# Side-chain substitutions in a minibinder for Si:dkeyp-101e12.1

Target, Si:dkeyp-101e12.1 from Ovalentaria (possibly a single domain of the protein): MRLTTIPLTSKFLGELDRQTDNLMKVFNSKGGAAGRKMAAIMAQMDNNEDINVRRDCVLSCLSIYLNEDLDTLVKEHVDIDSREAEADIAEKTMGIYTVRAEGHGPDGPGDGRFADVGVVLEGVEVLHSLQSVSHACVMLYGLIYALNLSYPKNLKRTFEVYQKILMDLDSTKLSPKVQALKLKLLQ

Starting minibinder, 69 residues: EDEEFEELKKEFKKVRKQFKKVLKEIKKMMKSGGGSDDKEKAIKKKLEKAAKLLLELIFLLFEIEKISQ

This is the structural model for those sequences.
Amino acid sequence: MRLTTIPLTSKFLGELDRQTDNLMKVFNSKGGAAGRKMAAIMAQMDNNEDINVRRDCVLSCLSIYLNEDLDTLVKEHVDIDSREAEADIAEKTMGIYTVRAEGHGPDGPGDGRFADVGVVLEGVEVLHSLQSVSHACVMLYGLIYALNLSYPKNLKRTFEVYQKILMDLDSTKLSPKVQALKLKLLQ
Amino acid sequence: EDEEFEELKKEFKKVRKQFKKVLKEIKKMMKSGGGSDDKEKAIKKKLEKAAKLLLELIFLLFEIEKISQ
């Protein structure tokens, strides 16, 4: 199999990067508990110049802004081969796992935070060695779309934004929340 | 042009069917229990095949989207 480029990833992440400044303005204008949670995440971005950390933080804030929680999709494991990890993965209809990098060695792939990032589908770890949680979101989104699956119920608006704003696919019917966000992004 | 688009769609559907079949086989192997080394090796080989099919699906999806623009 000869896969030299994944244009889905470049389109998704390119649009995310292009919208980041406007998204951050929208997040900063939100008050209440959601606003405080997003502010804490955005403060983590200021302490790290890595693009993948920035992308991960923006996607997390996006889900919080939409009254959802991307973290419900992401599970950290110390040892992906442990019986605990295997049992947890077997229960997942879909999900993302991370394995934290030990120490802060410069040799790791990606941004140095993770020893592994992967995608779980129907209890099976179908992808591994991804660069970041953001890349895993892109890949999972692409799989859901390609396999004609339903979006995770607790992340429907988050994945709607992925589809209709970031990828601009089938974007003529927006839910009220996503339409309000799109209008704020246009100014 | 139209012929390339239809050929890509046919290949996409074929790969999607193969992936779903392999995934179902993996799920059956994992549910049948056991912890034999031979079974674990067989599951690992099917996982590798599933990963390759997924990446091919994503590649084909983008090629189809490029033509349909």
């Amino acid at each position: 199999m000869r896969l030299t480029t994944i244009p889905l990833t470049s389109k998704f992440l390119g649009e995310l990067d292009r919208q980041t400044d406007n998204l951050m303005k929208v997040f900063n204008s939100k008050g209440g508990a959601a606003g405080r949670k997003m502010a804490a995440i955005m403060a983590q971005m200021d302490n790290n110049e890595d693009i993948n950390v920035r992308r991960d933080c923006v996607l997390s804030c996006l889900s919080i802004y939409l009254n959802e929680d991307l973290d419900t999709l992401v599970k950290e494991h110390v040892d992906i081969d442990s019986r605990e990890a295997e049992a947890d993965i077997a229960e997942k209809t879909m999900g993302i796992y991370t394995v934290r990098a030990e120490g802060h060695g410069p040799d790791g792939p990606g941004d140095g935070r993770f020893a592994d990032v992967g995608v779980v589908l129907e209890g099976v770890e179908v992808l591994h060695s991804l660069q970041s949680v953001s890349h895993a979101c892109v890949m999972l989104y692409g799989l859901i779309y390609a396999l004609n699956l339903s979006y995770p119920k607790n992340l429907k608006r988050t994945f709607e934004v992925y589809q209709k704003i970031l990828m601009d696919l089938d974007s003529t019917k927006l839910s009220p929340k996503v339409q309000a966000l799109k209008l704020k992004l246009l100014q | 042009e139209d012929e390339e688009f239809e050929e890509l769609k046919k290949e996409f559907k074929k790969v999607r069917k193969q992936f779903k079949k392999v995934l179902k086989e993996i799920k059956k192997m994992m549910k049948s229990g056991g912890g034999s080394d031979d079974k674990e090796k067989a599951i690992k080989k099917k996982l590798e095949k599933a990963a390759k099919l997924l990446l091919e699906l994503i590649f084909l999806l983008f090629e189809i989207e490029k033509i349909s623009q």

The site was largely hydrophobic. Binder helix 1 laid Phe12, Arg16 and Phe19 near the target's helical Ala146 and Leu147, then Leu23, Ile26 and Lys27 around its strand residue Val124. On binder helix 2, Leu54, Leu55, Ile58, Leu61 and Phe62 covered a surface running from target Val126 and Leu127, across Met139 and Leu143, to the N-terminal segment around Leu8.

Nothing was tested at the bench, so all structures and effects on binding are computed predictions. Each step modified the best design so far, called the baseline.

## 1. F19M and L23G

The calculation disfavored F19M with L23G. Binder Phe19 had rested against target Leu121 and Leu147, and Leu23 against Glu122 and Val124, but the variant could not be placed reliably. Losing the ring and the leucine side chain probably cost nonpolar contact, and glycine can destabilize a helix, though these effects were not separated.

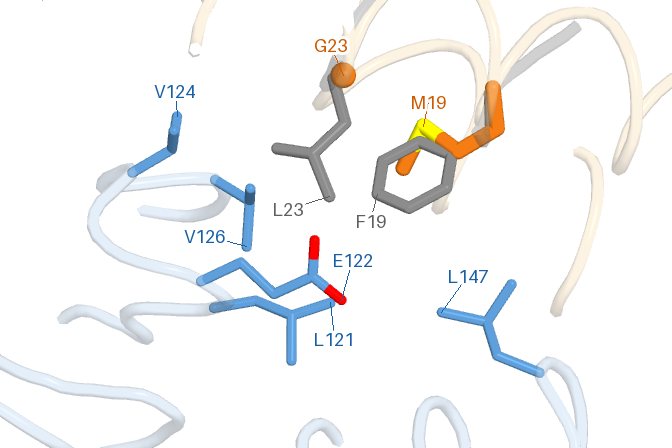
F19M and L23G overlaid on the earlier pose, with old side chains gray, new ones orange, and target Leu121, Glu122, Val124, Val126 and Leu147 blue. Only one of the repeated predictions is pictured each time, with dashes for its possible hydrogen bonds; some don't hold up in repeat predictions, and the text doesn't count them.

## 2. M30F and E56M

For M30F with E56M, the predicted effect was negative. Binder Met30 had only grazed target Gly123 and Val124, while Glu56 had no consistent partner. The variant lacked a dependable binding mode, which such marginal contacts did not explain.

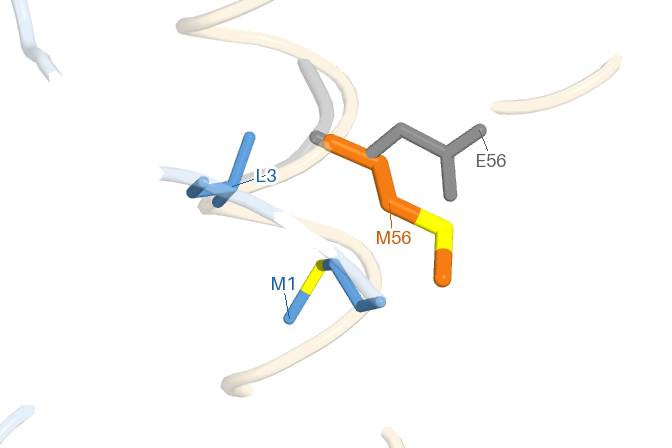
E56M overlaid on the earlier pose, with target Met1 and Leu3.

## 3. L55Y and F62I

L55Y with F62I came out about neutral, leaving the baseline unchanged. Binder Leu55 had touched target Met1 and Leu3, whereas the larger tyrosine reached Leu3, Ile6, Leu127 and Met139. Binder Ile62 kept the phenylalanine's partners, Pro7 and Leu8. The substitutions may each have mattered little, or may have offset one another.

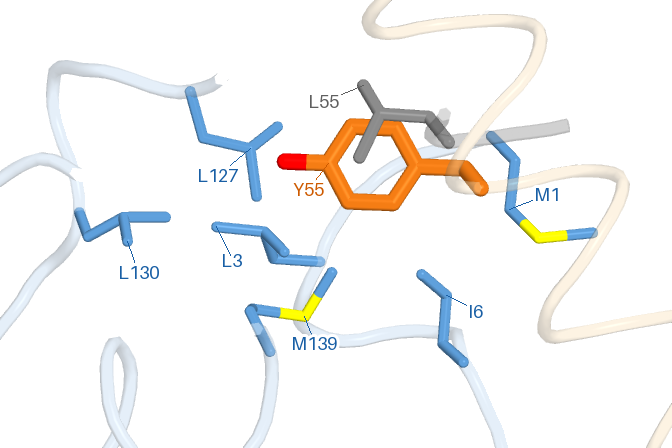
L55Y among target Met1, Leu3, Ile6, Leu127 and Met139.

## 4. K27Y and L47Y

Together, K27Y and L47Y were disfavored. Binder Lys27 had lain against target Val124 and formed a salt bridge with Glu122, while Leu47 had skimmed Val124 and Glu125. No reliable complex emerged. Tyrosine cannot supply the lysine's charge, which may have mattered, as may the added bulk at position 47.

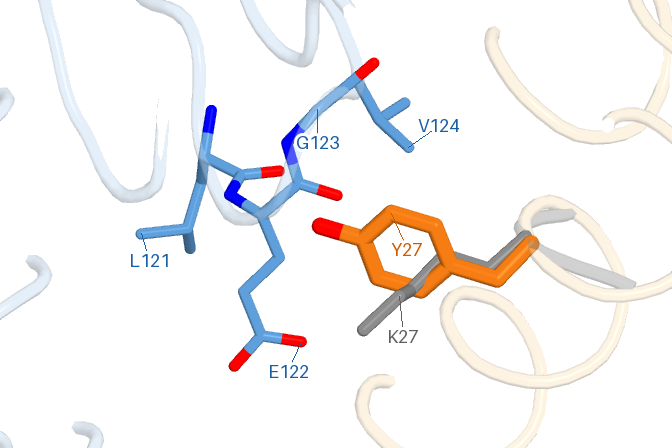
K27Y overlaid on the earlier pose, beside target Leu121 through Val124.

## 5. F62S

On its own, F62S had a negative predicted effect. The binder's ring had covered target Pro7 and Leu8, and with serine the binding mode became uncertain. A small polar group presumably suited that nonpolar patch poorly, at least in the starting design.

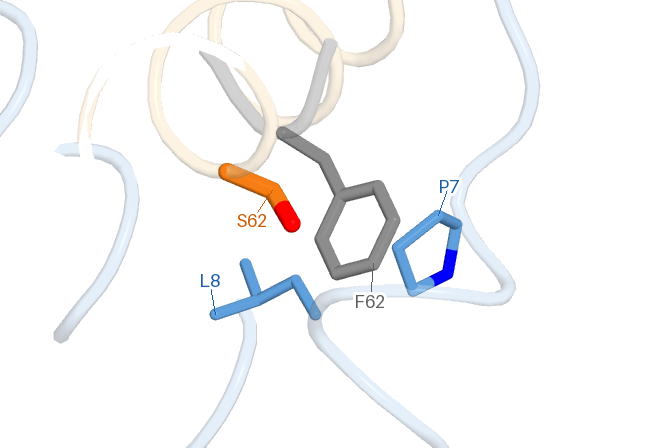
F62S beside target Pro7 and Leu8.

## 6. K27A and F62I

K27A combined with F62I was disfavored by the calculation. Alanine removed the binder's charge opposite target Glu122, and the variant had no convincing placement. Since Ile62 had been tolerated in step 3, the lost lysine was the likelier cause, although Tyr55 could have masked a cost there.

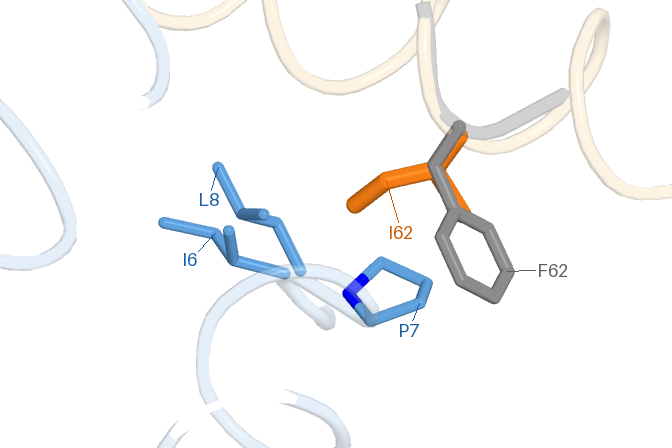
F62I overlaid on the earlier pose, near target Ile6, Pro7 and Leu8.

## 7. K20L and L55M

K20L with L55M was strongly favored, and both entered the baseline. Binder position 20 only brushed target Leu147, before and after. Position 55 traded target Met1 and Leu3 for Ile6 and Met139, and binder Glu65 gained a hydrogen bond to target Tyr145. Flexible, unbranched methionine may have fitted this hydrophobic surface better, but the credit belonged to the pair.

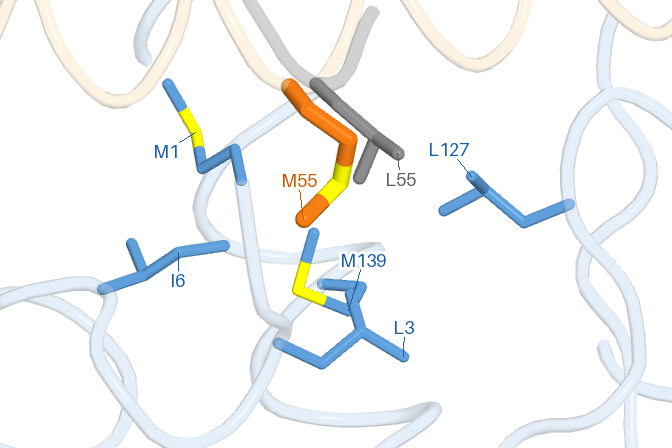
L55M with target Met1, Leu3, Ile6, Leu127 and Met139.

## 8. L20V and L23M

The predicted effect of L20V with L23M was strongly negative. In the new baseline, binder Leu23 sat against target Leu121 and Val124, with Leu20 at the fringe near Leu147. The variant could not be positioned with confidence. Methionine may have matched the strand's shape poorly, or beta-branched valine may have weakened helix 1.

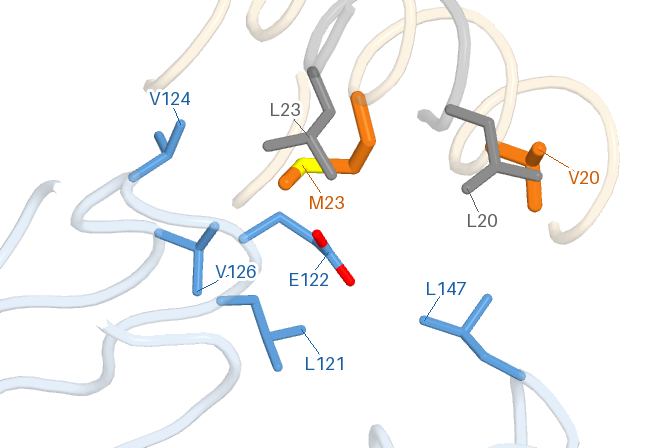
L23M and L20V with target Leu121, Val124, Val126 and Leu147.

## 9. F19K

The calculation strongly disfavored F19K. Binder Phe19 had spanned target Leu121 and Leu147, and lysine left no well-defined complex. This single substitution suggested that the position needed a hydrophobic side chain, since burying a charge between leucines is costly.

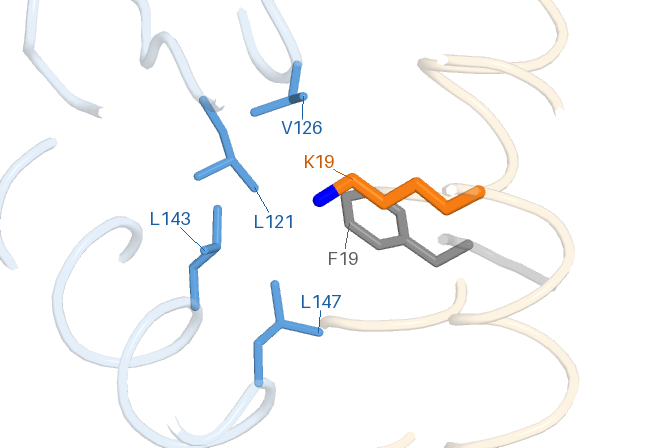
F19K overlaid on the earlier pose, among target Leu121, Val126, Leu143 and Leu147.

## 10. L47K

L47K had a large positive predicted effect and was carried forward. Where leucine had made glancing contact with target Val124 and Glu125, binder Lys47 settled against Val124. Binder Phe19 added target Val126 and binder Glu48 contacted and hydrogen-bonded to His128, while Lys27 left Val124. Lysine's hydrocarbon stem and charged tip plausibly suited this rim near Glu125, although no salt bridge from Lys47 appeared.

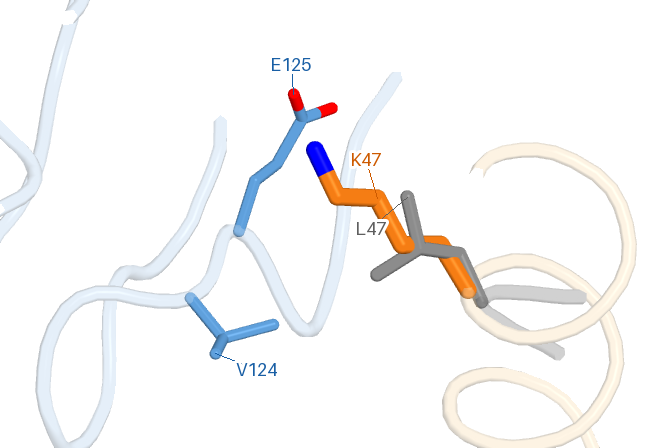
L47K next to target Val124 and Glu125.

## 11. L23E and F59L

L23E with F59L was heavily disfavored. Binder Leu23 had covered target Leu121 and Val124, and Phe59 had met Pro7, but the variant's placement was unresolved. A carboxylate facing nonpolar residues, close to target Glu122, was a likely liability, though losing the ring at 59 could have contributed.

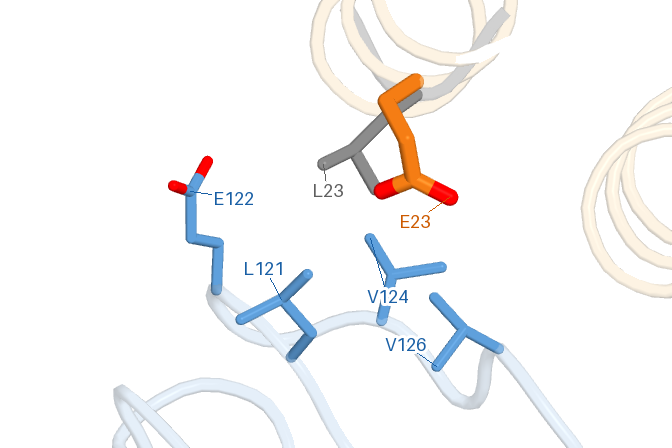
L23E overlaid on the earlier pose, facing target Leu121, Glu122, Val124 and Val126.

## 12. A51L and E56D

A51L and E56D together gave a strongly negative prediction. Binder Ala51 had lightly touched target Val126 and Leu127, and Glu56 had made no lasting contact. No trustworthy arrangement was found. Leucine may have crowded the target strand, and aspartate supports helices less well than glutamate.

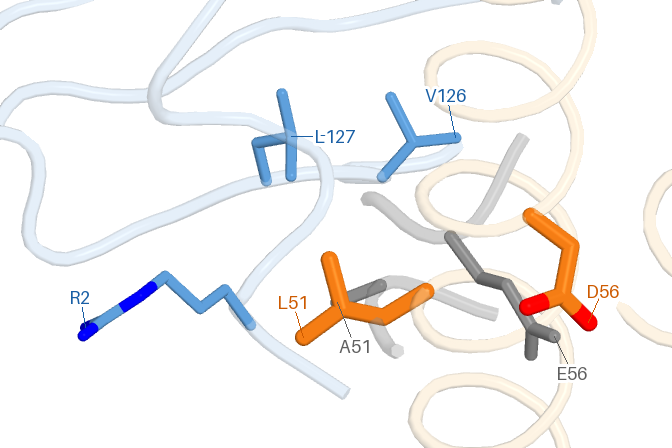
A51L and E56D with target Arg2, Val126 and Leu127.

## 13. R16H and F59Y

The calculation disfavored R16H with F59Y. The binder's shorter His16 scarcely reached target Leu147, on which arginine had rested, and Tyr59 lost the contact with Pro7. Binder Lys27 regained target Val124, but Phe19, Leu23 and Leu57 lost Val126, Leu121 and Ala146, respectively, suggesting a generally looser fit.

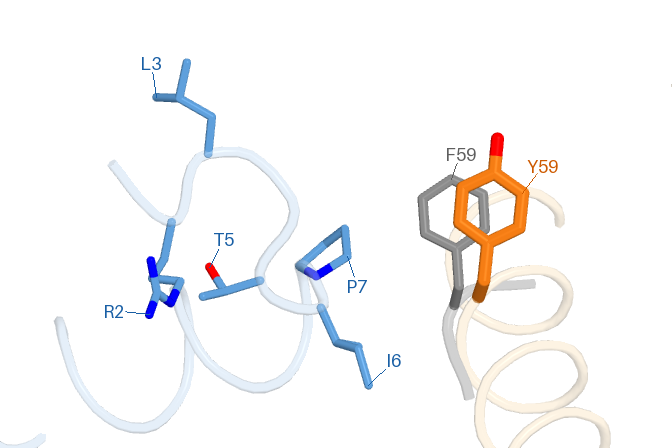
F59Y near target Arg2, Leu3, Thr5, Ile6 and Pro7.

## 14. I58F and E65I

For I58F with E65I, the predicted effect was positive, and both joined the baseline. Binder Phe58 retained target Leu8, Gly142 and Leu143 and added Ile6 and Met139, perhaps filling the space beside the glycine more completely. Position 65 exchanged its hydrogen bond to target Tyr145 for nonpolar contact with Leu169.

Elsewhere, binder Arg16 gained a hydrogen bond to the target's Ala146 backbone and Phe19 reached Leu143, while Glu48 stopped packing against His128 and Phe62 left Met167. Neither substitution was assessed alone.

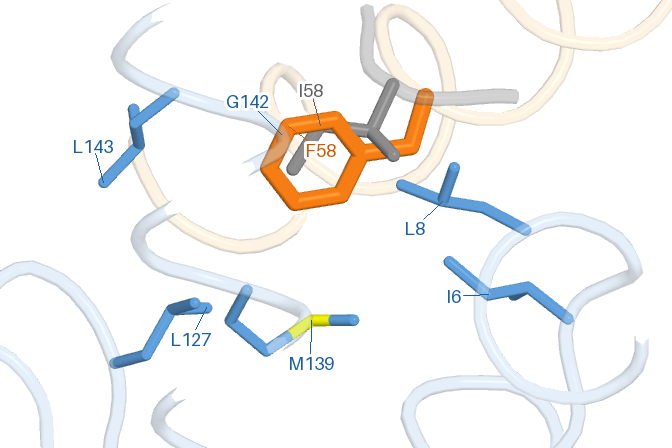
I58F among target Ile6, Leu8, Met139, Gly142 and Leu143.

## 15. I26H and F62Y

I26H with F62Y was disfavored. Both binder positions kept their target partners: Val124 for 26, and Pro7, Leu8 and Lys11 for 62. Binder Met55 picked up target Met1 and Arg2, but Phe19 lost Leu121, Lys47 lost Val124 and Leu54 lost Val126. Those losses along the strands hinted that polar histidine fitted poorly, without clearing the tyrosine.

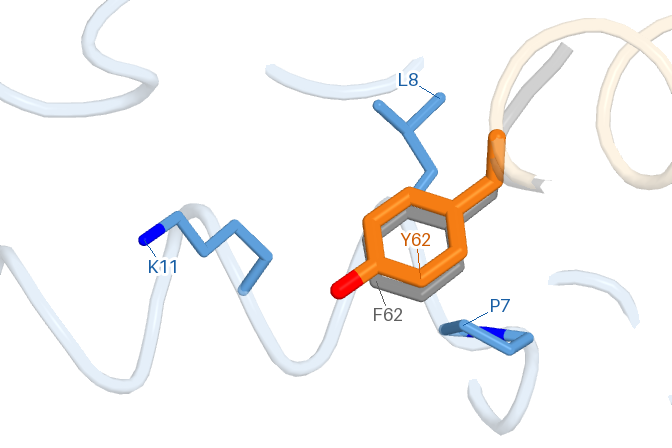
F62Y beside target Pro7, Leu8 and Lys11.

## 16. F62G

F62G made essentially no predicted difference and was not retained. Binder Gly62 kept only faint contact with target Pro7 and Leu8, and Phe58 lost Ile6. Meanwhile, binder Met55 reached target Met1 and Gln69 hydrogen-bonded to Lys11. The ring appeared dispensable here, in contrast to step 5, perhaps because the remaining interface had improved or these new contacts compensated.

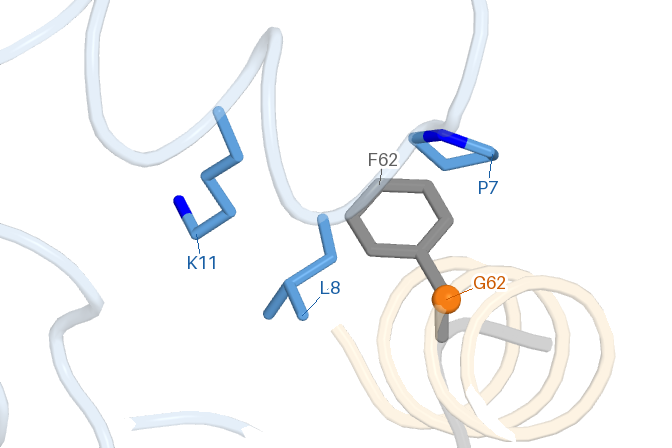
F62G with target Pro7, Leu8 and Lys11.

## 17. R16K

The calculation was roughly indifferent to R16K, so arginine stayed. Binder Lys16 still leaned on target Leu147 but lacked the hydrogen bond to the Ala146 backbone, and binder Phe19 lost Leu143. A long, positively charged side chain seemed sufficient without that bond.

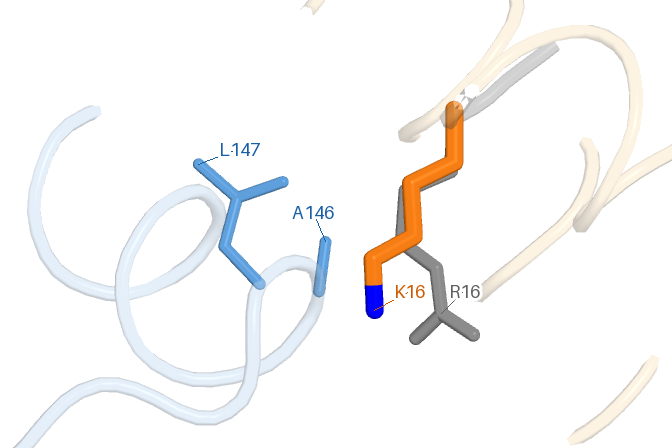
R16K beside target Ala146 and Leu147.

## The best design and what the target wants

The best design came from step 14. It carried K20L, L47K, L55M, I58F and E65I, and the calculation strongly favored it over the start.

Final sequence: EDEEFEELKKEFKKVRKQFLKVLKEIKKMMKSGGGSDDKEKAIKKKKEKAAKLLMELFFLLFEIIKISQ

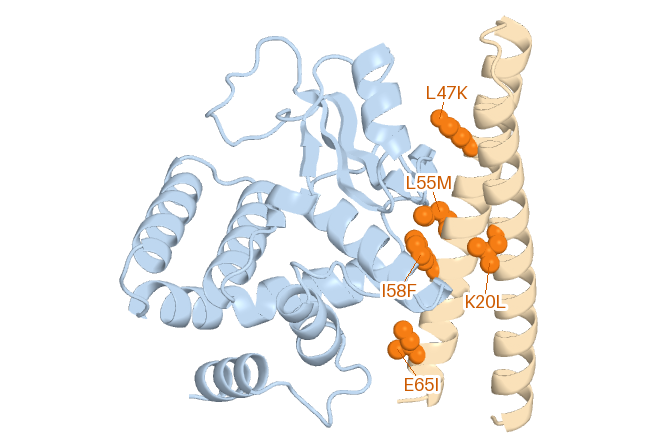
The final complex, with the target pale blue, the binder pale orange and side chains differing from the start as orange spheres.

The predictions favored a hydrophobic face shared between the binder's helices. Helix 1 supplied aromatic Phe19 against target Leu121, Val126, Leu143 and Leu147, and aliphatic Leu23 and Ile26 against Val124. Helix 2 supplied Leu54 and flexible Met55 around target Leu127, aromatic Phe58 over Gly142, Leu61 by Tyr145 and Ile65 by Leu169. Support for Met55 came only alongside Leu20, and for Phe58 only alongside Ile65.

At the rim, the predictions favored long, positively charged binder residues: Lys47 by target Val124, Lys27 opposite Glu122, and arginine or lysine at 16. Position 62 tolerated glycine in the best design, although serine was disfavored in the starting one.

The clearest thing to avoid was lysine at binder position 19. Paired substitutions also argued, less directly, against replacing Leu23, Lys27 or Phe59, enlarging Ala51, or putting histidine at 16 or 26.